Student: The target is a bacterial HORMA domain-containing protein from Streptomyces, possibly just one domain, and the binder is an antibody Fv.

Target: MTGRPWHAEWTFISASGVTTGTVDRARYFDIRAAIFEAADKSLRDPAHGETAKRDEPWKLLVGALYSEAMLSADETGTWHYKSPDGWANVTIRFTP

Starting binder: VH: EVQLQQSGAEIVRSGASVKLSCAASGFTIDDYLMHWVKQRPEQGLEWIGWIYPRFGDTAYAPKFQGKATMTADTSSNTAYLQLSRLTSEDTAVYFCNGLQHFENDEIMDYWGQGTTLTVSS VL: DVLMTQTPLSLPVSLGDQASISCRSSQSLLGSNGKNLLEWYLQKPGQSPKLLIYKASNRFSGVPDRFSGSGSGTDFTLKISRVEAEDLGVYYCFQVLGYPYTFGGGTKLEIK

Backbone model:
């Protein structure tokens, strides 16, 4: 807990199911990595018999985490993202 | 000391292909968006796309779909831009840029020095 | 595509003047948390672009406080309160809300 001021929680909702998780890390970089791993897992659904398709919803999440979240979370202490298609719900929080 | 070192100037025949490089030092490119930007004389800056090296995913501006191919080699810490079927419209300076992240809560903005490409007839 | 329109194309100034550069987008640049996903860059002659302002109004590290960004939605302004010689070059706005990401056409700040 101490020395891990970054918190993230996520819900990824796809046709195959729901992926949820939380993480606490020392660096924002590690938070972002955990979110991308969870997002990738949500898109790689063995029930569909295909590899995950990293299409527009993925590209929007990447952009949001590199443009909006990266630059906003340290100002306000909390950042929320909901993808337009309802796939991704992400919260990142900084508590020193 | 973070640096993006781009490959040297190129003069290439119309119709050929070229592969430009952007080698990073002082950080690993795996989890950064690596952007490519084109600048023709007197036409300003134009975004080509980004690559996310860890996953290999790309996003291209529609104008560059089919013209540009971005790749990355995480073992050599280098991003690449390939341009195909070159025409005079491809004569430009090409920049790479590393998207910032909060390492120690710092925002970082790194640009390569640019590579001048000249397409000859 | 989000069209980014900068005015003026050229801005001649005397050192010490105030300068004001406008950027207008064809769509709102407000992101999901209500932050404007607009950046300002300066490219000095013979150099790569460098980030000045992010999220419309936040100065990047090391950028002097004579630079300020303002605006919201579709209308944005970069202001330089007292122009110095090191400020000369071409200024670009850049939107990172929607694909493709797009630059404005640039504004050249030059000595009259």
């Amino acid at each position: 807990m101490t020395g891990r001021p970054w918190h993230a929680e996520w819900t990824f909702i796809s046709a195959s199911g729901v992926t949820t998780g939380t993480v606490d890390r020392a660096r924002y970089f590690d938070i972002r990595a955990a979110i991308f791993e969870a997002a990738d897992k949500s898109l790689r659904d063995p029930a569909h018999g295909e590899t995950a398709k990293r299409d527009e919803p993925w590209k929007l999440l990447v952009g949001a985490l590199y443009s909006e979240a990266m630059l906003s979370a340290d100002e306000t202490g909390t950042w929320h993202y909901k993808s337009p298609d309802g796939w991704a719900n992400v919260t990142i929080r900084f508590t020193p | 000391e973070v640096q993006l070192q781009q490959s040297g100037a190129e003069i290439v025949r119309s119709g050929a292909s070229v592969k430009l490089s952007c080698a990073a030092s002082g950080f690993t490119i795996d989890d950064y968006l690596m952007h490519w930007v084109k600048q023709r004389p007197e036409q300003g800056l134009e975004w080509i796309g980004w690559i996310y090296p860890r996953f290999g995913d790309t996003a291209y501006a529609p104008k560059f779909q089919g013209k540009a191919t971005m790749t990355a080699d995480t073992s050599s810490n280098t991003a690449y831009l390939q341009l195909s079927r070159l025409t005079s419209e491809d004569t430009a300076v090409y920049f790479c840029n590393g998207l910032q992240h909060f390492e120690n809560d710092e925002i970082m903005d790194y640009w390569g020095q640019g590579t001048t490409l000249t397409v000859s007839s | 595509d989000v069209l980014m329109t900068q005015t003026p194309l050229s801005l001649p100034v005397s050192l010490g003047d105030q300068a004001s550069i406008s950027c207008r987008s064809s769509q709102s640049l407000l992101g999901s948390n209500g932050k404007n996903l607009l950046e300002w860059y300066l490219q000095k002659p013979g150099q790569s672009p460098k980030l000045l302002i992010y999220k419309a109004s936040n100065r990047f590290s090391g950028v002097p406080d004579r630079f300020s960004g303002s605006g919201s939605g579709t209308d944005f302004t970069l202001k330089i309160s007292r122009v110095e010689a090191e400020d000369l070059g071409v200024y670009y706005c850049f939107q990172v809300l929607g694909y493709p990401y797009t630059f404005g056409g640039g504004t050249k700040l030059e000595i009259k």

Where is the site?

Tutor: Mostly on helices, where F29, F36, W58, V62, Y66, M70 and L71 offer hydrophobic surface among charged residues. HC and LC mark the antibody's heavy and light chains, each numbered sequentially; unmarked residues are the target's. All structures here are computer models, and every outcome is a prediction drawn from them. The starting design is our reference until another surpasses it.

Student: What do HC D31S, HC L99I and LC Y99F do together?

Tutor: HC D31 touches F29 and Y66, HC L99 meets M70, and LC Y99 lies against K59 and L60. The design is expected to reduce affinity sharply. No reliable complex emerges, and no substitution can be singled out.

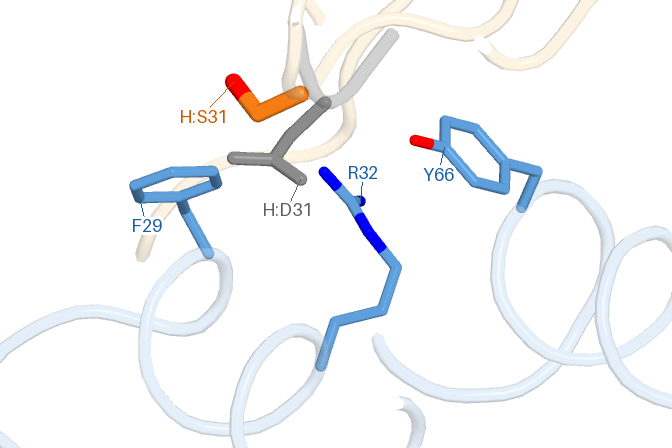
HC D31S near target F29, R32 and Y66, with the old side chain gray, the new orange and target residues blue. Dashes in these pictures mark polar contacts in a single prediction; the text counts only contacts that most of the models share.

Student: And HC L33R?

Tutor: The leucine rests against V62 and Y66. Arginine is expected to hurt badly, leaving the pose uncertain. A long, charged side chain probably suits this hydrophobic spot poorly.

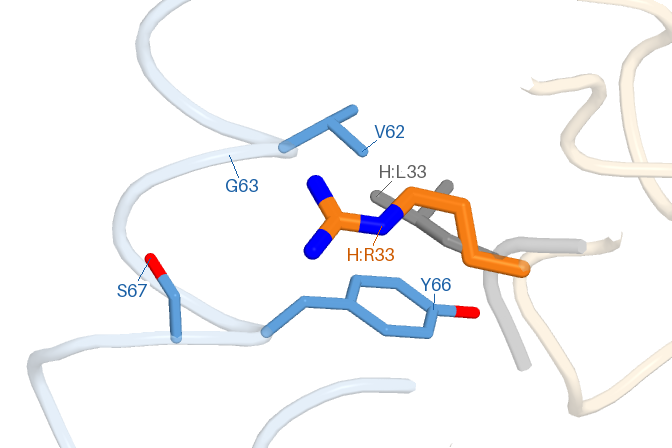
HC L33R near target V62 and Y66.

Student: How about HC D57Q with LC Y99K and LC Y101T?

Tutor: HC D57 forms a salt bridge with R54 and a hydrogen bond with W58. LC Y99 contacts K59 and L60, while LC Y101 grazes G63 and S67. A large loss of affinity is expected, with no dependable pose. Lysine beside K59 may be repelled, but that substitution isn't isolated.

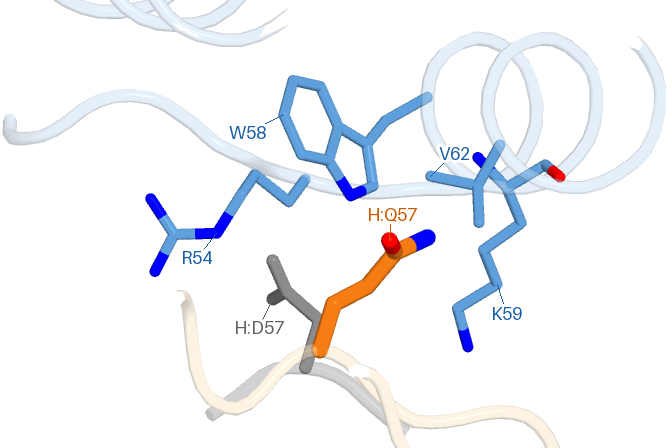
HC D57Q, laid onto the reference pose, near target R54 and W58.

Student: What about HC L33F with HC Y52V?

Tutor: Both original residues touch V62; the leucine also meets Y66, and the tyrosine F36. This is expected to hurt greatly. The binder's placement is unresolved, though enlarging one side chain and shortening the other could spoil their fit.

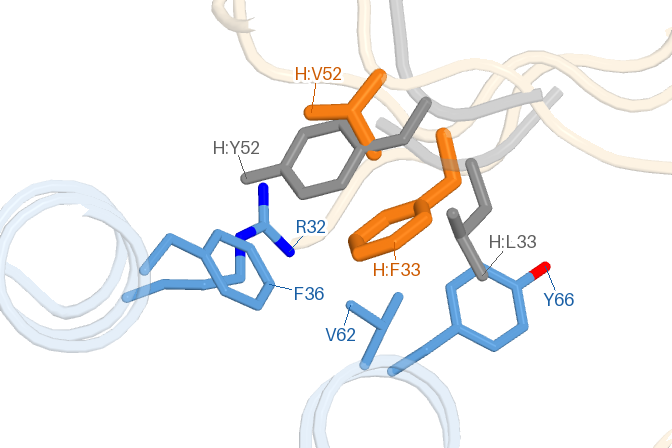
HC L33F and HC Y52V near target F36, V62 and Y66.

Student: And HC W50V with LC E39V?

Tutor: HC W50 covers K59 and V62; LC E39 has no consistent target contact. Affinity is expected to fall steeply, and no convincing complex forms. Valine may leave a gap where tryptophan sat, although the LC substitution could also matter.

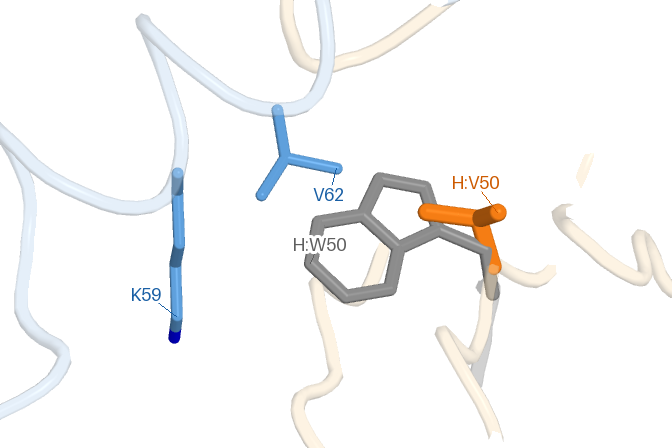
HC W50V near target K59 and V62.

Student: Suppose we combine HC D31N, HC Y52F and LC K55R?

Tutor: HC D31 meets F29 and Y66, and HC Y52 meets F36 and V62. LC K55 pairs with E75 and hydrogen-bonds to L71's backbone. The combination is expected to hurt. HC N31 adds a backbone bond to R32, but HC F52 trades V62 for Y66, and LC R55 loses the L71 bond. Those losses may outweigh the gain.

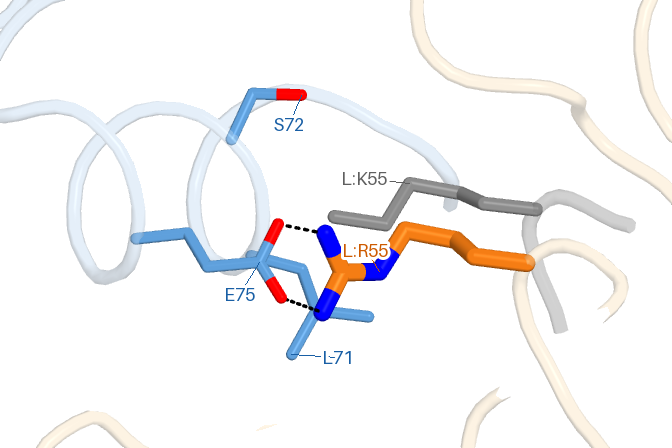
LC K55R near target L71 and E75.

Student: What of HC D105M with LC N33Q?

Tutor: HC D105 only brushes W6, D74 and F94, while LC N33 touches W79 and hydrogen-bonds with E68 and H80. The pair is expected to reduce affinity heavily. Glutamine might overreach those partners, but without a trustworthy pose that is speculation.

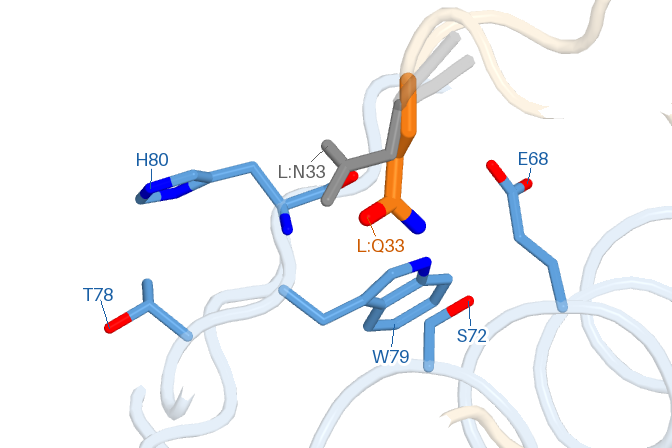
LC N33Q, laid onto the reference pose, near target E68, W79 and H80.

Student: And LC V96N?

Tutor: This CDR-L3 valine sits against S67. Asparagine is expected to enhance affinity, so this design becomes the reference. Its backbone hydrogen-bonds to S67, while HC Y32 gains contact with F29 and HC D105 bonds to W6. A polar neighbour may suit the serine and let the interface settle differently.

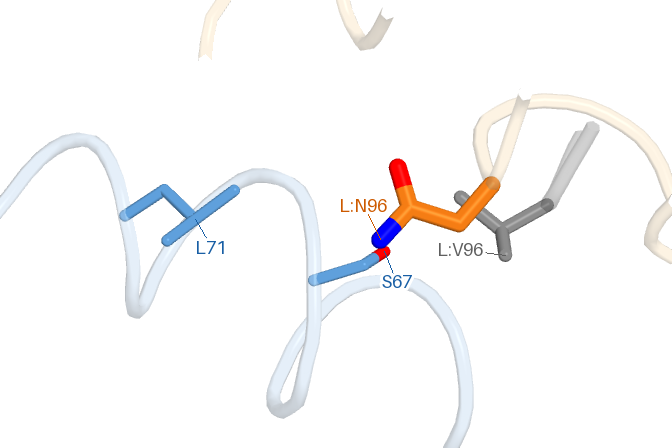
LC V96N near target S67 and L71.

Student: From there, what does HC H101W do?

Tutor: The histidine contacts Y28 and M70. Tryptophan is expected to hurt. It meets F29 instead, and both the HC E103 salt bridge to R27 and the HC D105 bond to W6 disappear. Its bulk probably displaces CDR-H3.

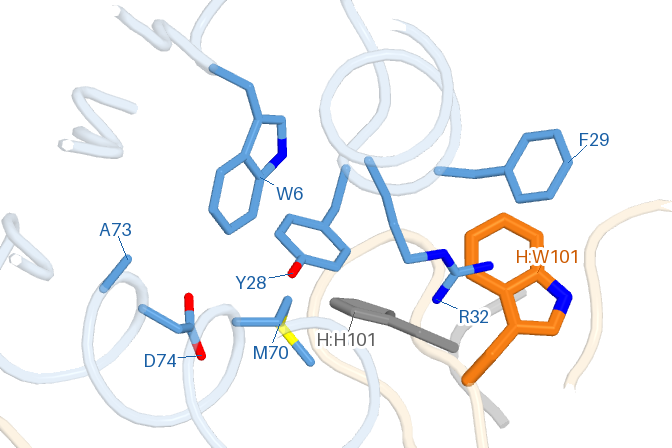
HC H101W near target Y28, F29 and M70.

Student: And HC F55L?

Tutor: That CDR-H2 ring spans F36, D40, R54 and W58. Leucine is expected to reduce affinity substantially. It retains only W58, suggesting that this patch needs a broad, flat side chain.

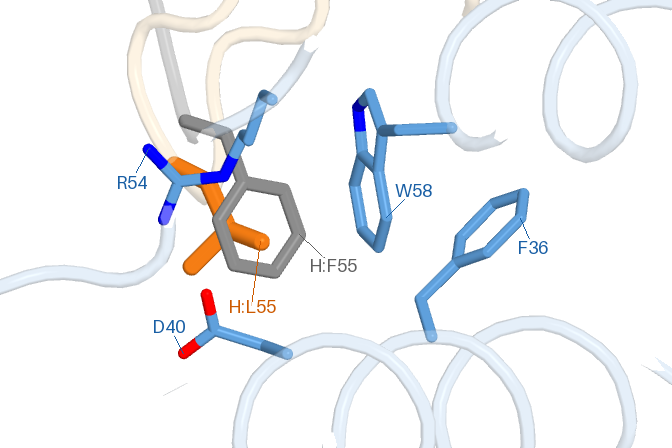
HC F55L near target F36, D40, R54 and W58.

Student: How do HC Y32K and LC N33S fare?

Tutor: The tyrosine leans on F29, and the asparagine on W79. Together they are expected to hurt. LC S33 hydrogen-bonds to E68 and S72, but both aromatic partners are lost, and the new bonds apparently don't compensate.

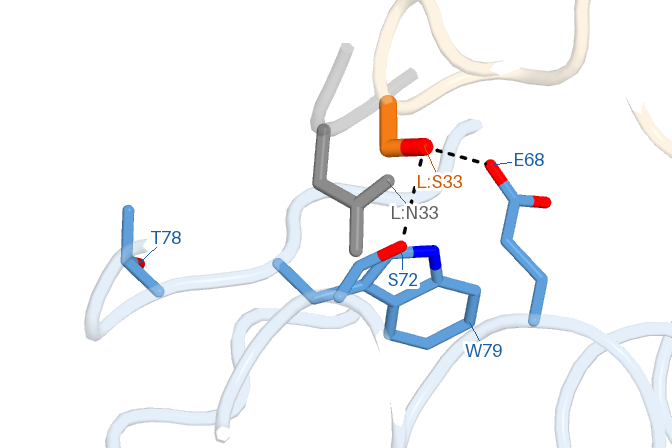
LC N33S near target E68, S72 and W79.

Student: What about HC E103Q with LC K55D?

Tutor: HC E103 pairs with R27, and LC K55 contacts L71. Much weaker affinity is expected, with no credible pose. Removing a salt bridge or placing an acid near E68 and E75 could each contribute.

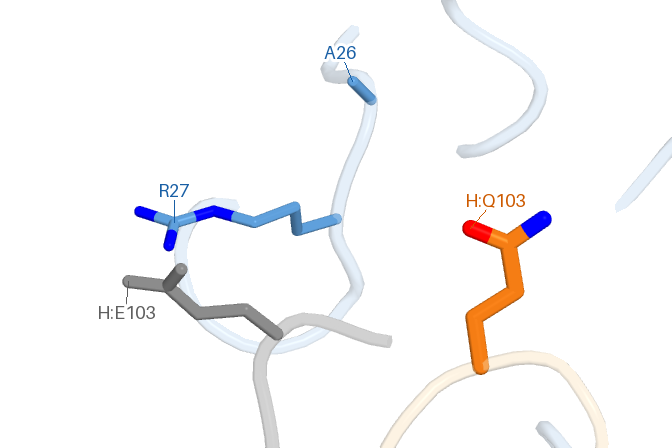
HC E103Q, laid onto the reference pose, near target A26 and R27.

Student: And HC D31W, HC L33F and LC Y54Q?

Tutor: HC D31 contacts F29, R32 and Y66, HC L33 contacts V62 and Y66, and LC Y54, in the framework, touches L71. These substitutions are expected to hurt severely. The pose is indeterminate; two larger rings might crowd CDR-H1.

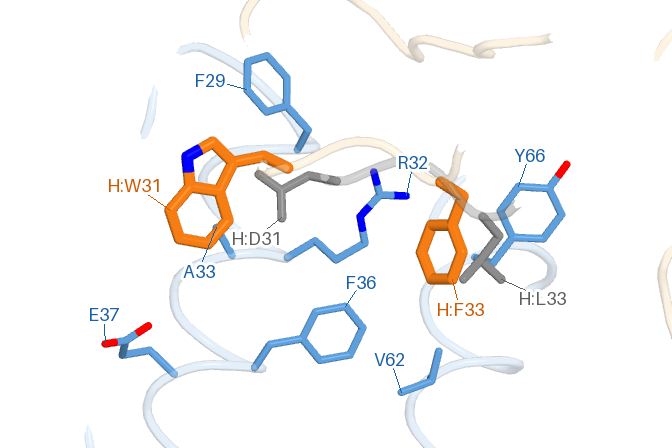
HC D31W and HC L33F near target F29, R32, V62 and Y66.

Student: What does HC D105N do?

Tutor: The aspartate hydrogen-bonds to W6. Asparagine is expected to reduce affinity. It loses W6 and only skims M70, while HC H101 leaves Y28. The carboxylate may help position this loop.

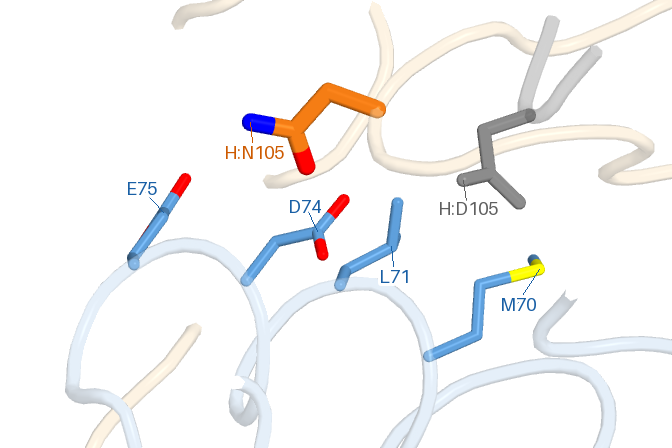
HC D105N, with the old binder laid onto the new pose, near target M70 and D74.

Student: And LC G31F?

Tutor: This CDR-L1 glycine makes glancing contact with E68. Phenylalanine is expected to hurt considerably. It scarcely reaches W79, H80 and Y81, while LC S32 loses its bonds to E68 and LC N96 its bond to S67. The loop may need glycine's smallness or flexibility.

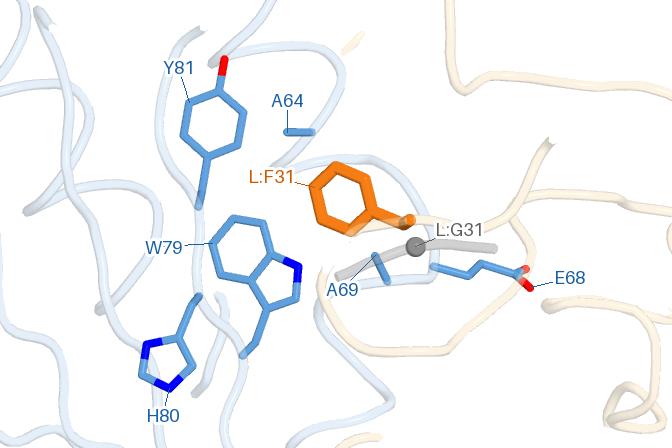
LC G31F near target E68, W79, H80 and Y81.

Student: How about HC Q100D with HC H101Q?

Tutor: HC Q100 lightly touches Y66 and M70, and HC H101 contacts Y28 and M70. The pair is expected to help and becomes the reference. HC D100 forms a salt bridge with R32 and rests against Y66, while HC Q101 keeps both partners. The charge pairing is a plausible cause, though it isn't isolated.

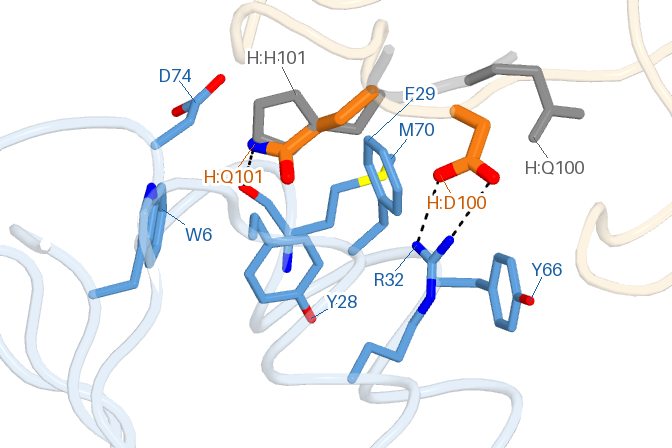
HC Q100D and HC H101Q near target Y28, R32, Y66 and M70.

Student: And HC D57Y?

Tutor: The aspartate holds R54 and W58. Affinity is expected to stay about the same, so the reference stands. Tyrosine gives up the salt bridge but hydrogen-bonds to D40 and lies against W58, apparently an even exchange.

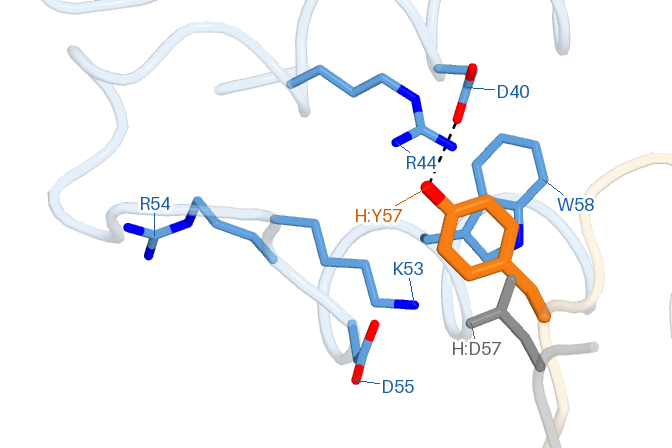
HC D57Y near target D40, R54 and W58.

Student: What about HC Y52L, HC L99I and HC F102P?

Tutor: HC Y52 contacts F36, V62 and Y66; HC L99 and HC F102 just brush M70 and F29, respectively. The design is expected to enhance affinity and is carried forward. HC L52 keeps all three partners, HC I99 meets M70 more fully, and HC N104 reaches W6. HC P102 makes little contact but may shape the loop. Credit belongs to the group.

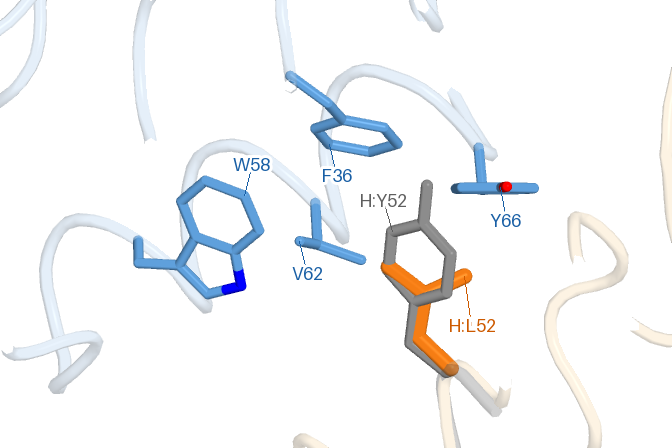
HC Y52L near target F36, V62 and Y66.

Student: Which design is best overall?

Tutor: That one, with much higher expected affinity than the start and a confidently modelled interface. It carries LC V96N and HC Y52L, L99I, Q100D, H101Q and F102P.

Final binder: VH: EVQLQQSGAEIVRSGASVKLSCAASGFTIDDYLMHWVKQRPEQGLEWIGWILPRFGDTAYAPKFQGKATMTADTSSNTAYLQLSRLTSEDTAVYFCNGIDQPENDEIMDYWGQGTTLTVSS VL: DVLMTQTPLSLPVSLGDQASISCRSSQSLLGSNGKNLLEWYLQKPGQSPKLLIYKASNRFSGVPDRFSGSGSGTDFTLKISRVEAEDLGVYYCFQNLGYPYTFGGGTKLEIK

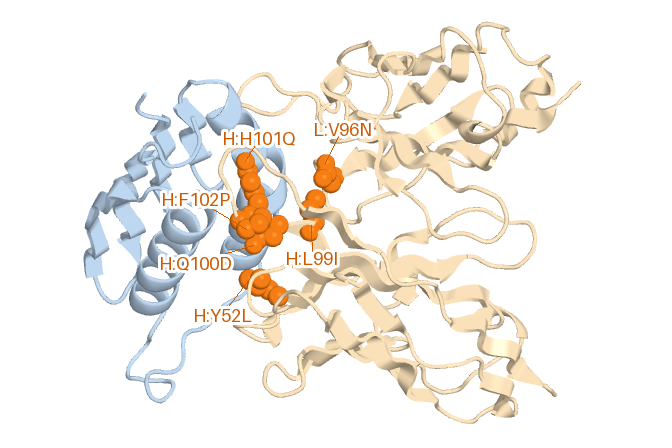
The final complex, with the target pale blue, the binder pale orange and side chains differing from the start as orange spheres.

Student: So what does this target want?

Tutor: The predictions favor well-fitted hydrophobic side chains against its helices: an aromatic at HC 55 over F36 and W58, and leucine at HC 33 against Y66. The best design also has HC W50 and HC L52 at V62, HC I99 at M70 and LC Y99 at K59 and L60, though none is assessed alone.

Around these, they favor an acid at HC 100 facing R32, aspartate at HC 105, asparagine at LC 33 and LC 96, and lysines at LC 35 and LC 55 near E68 and E75. HC 57 accepts aspartate or tyrosine. They argue against arginine at HC 33, trimming HC F55 to leucine, and large rings at HC 101 or LC 31.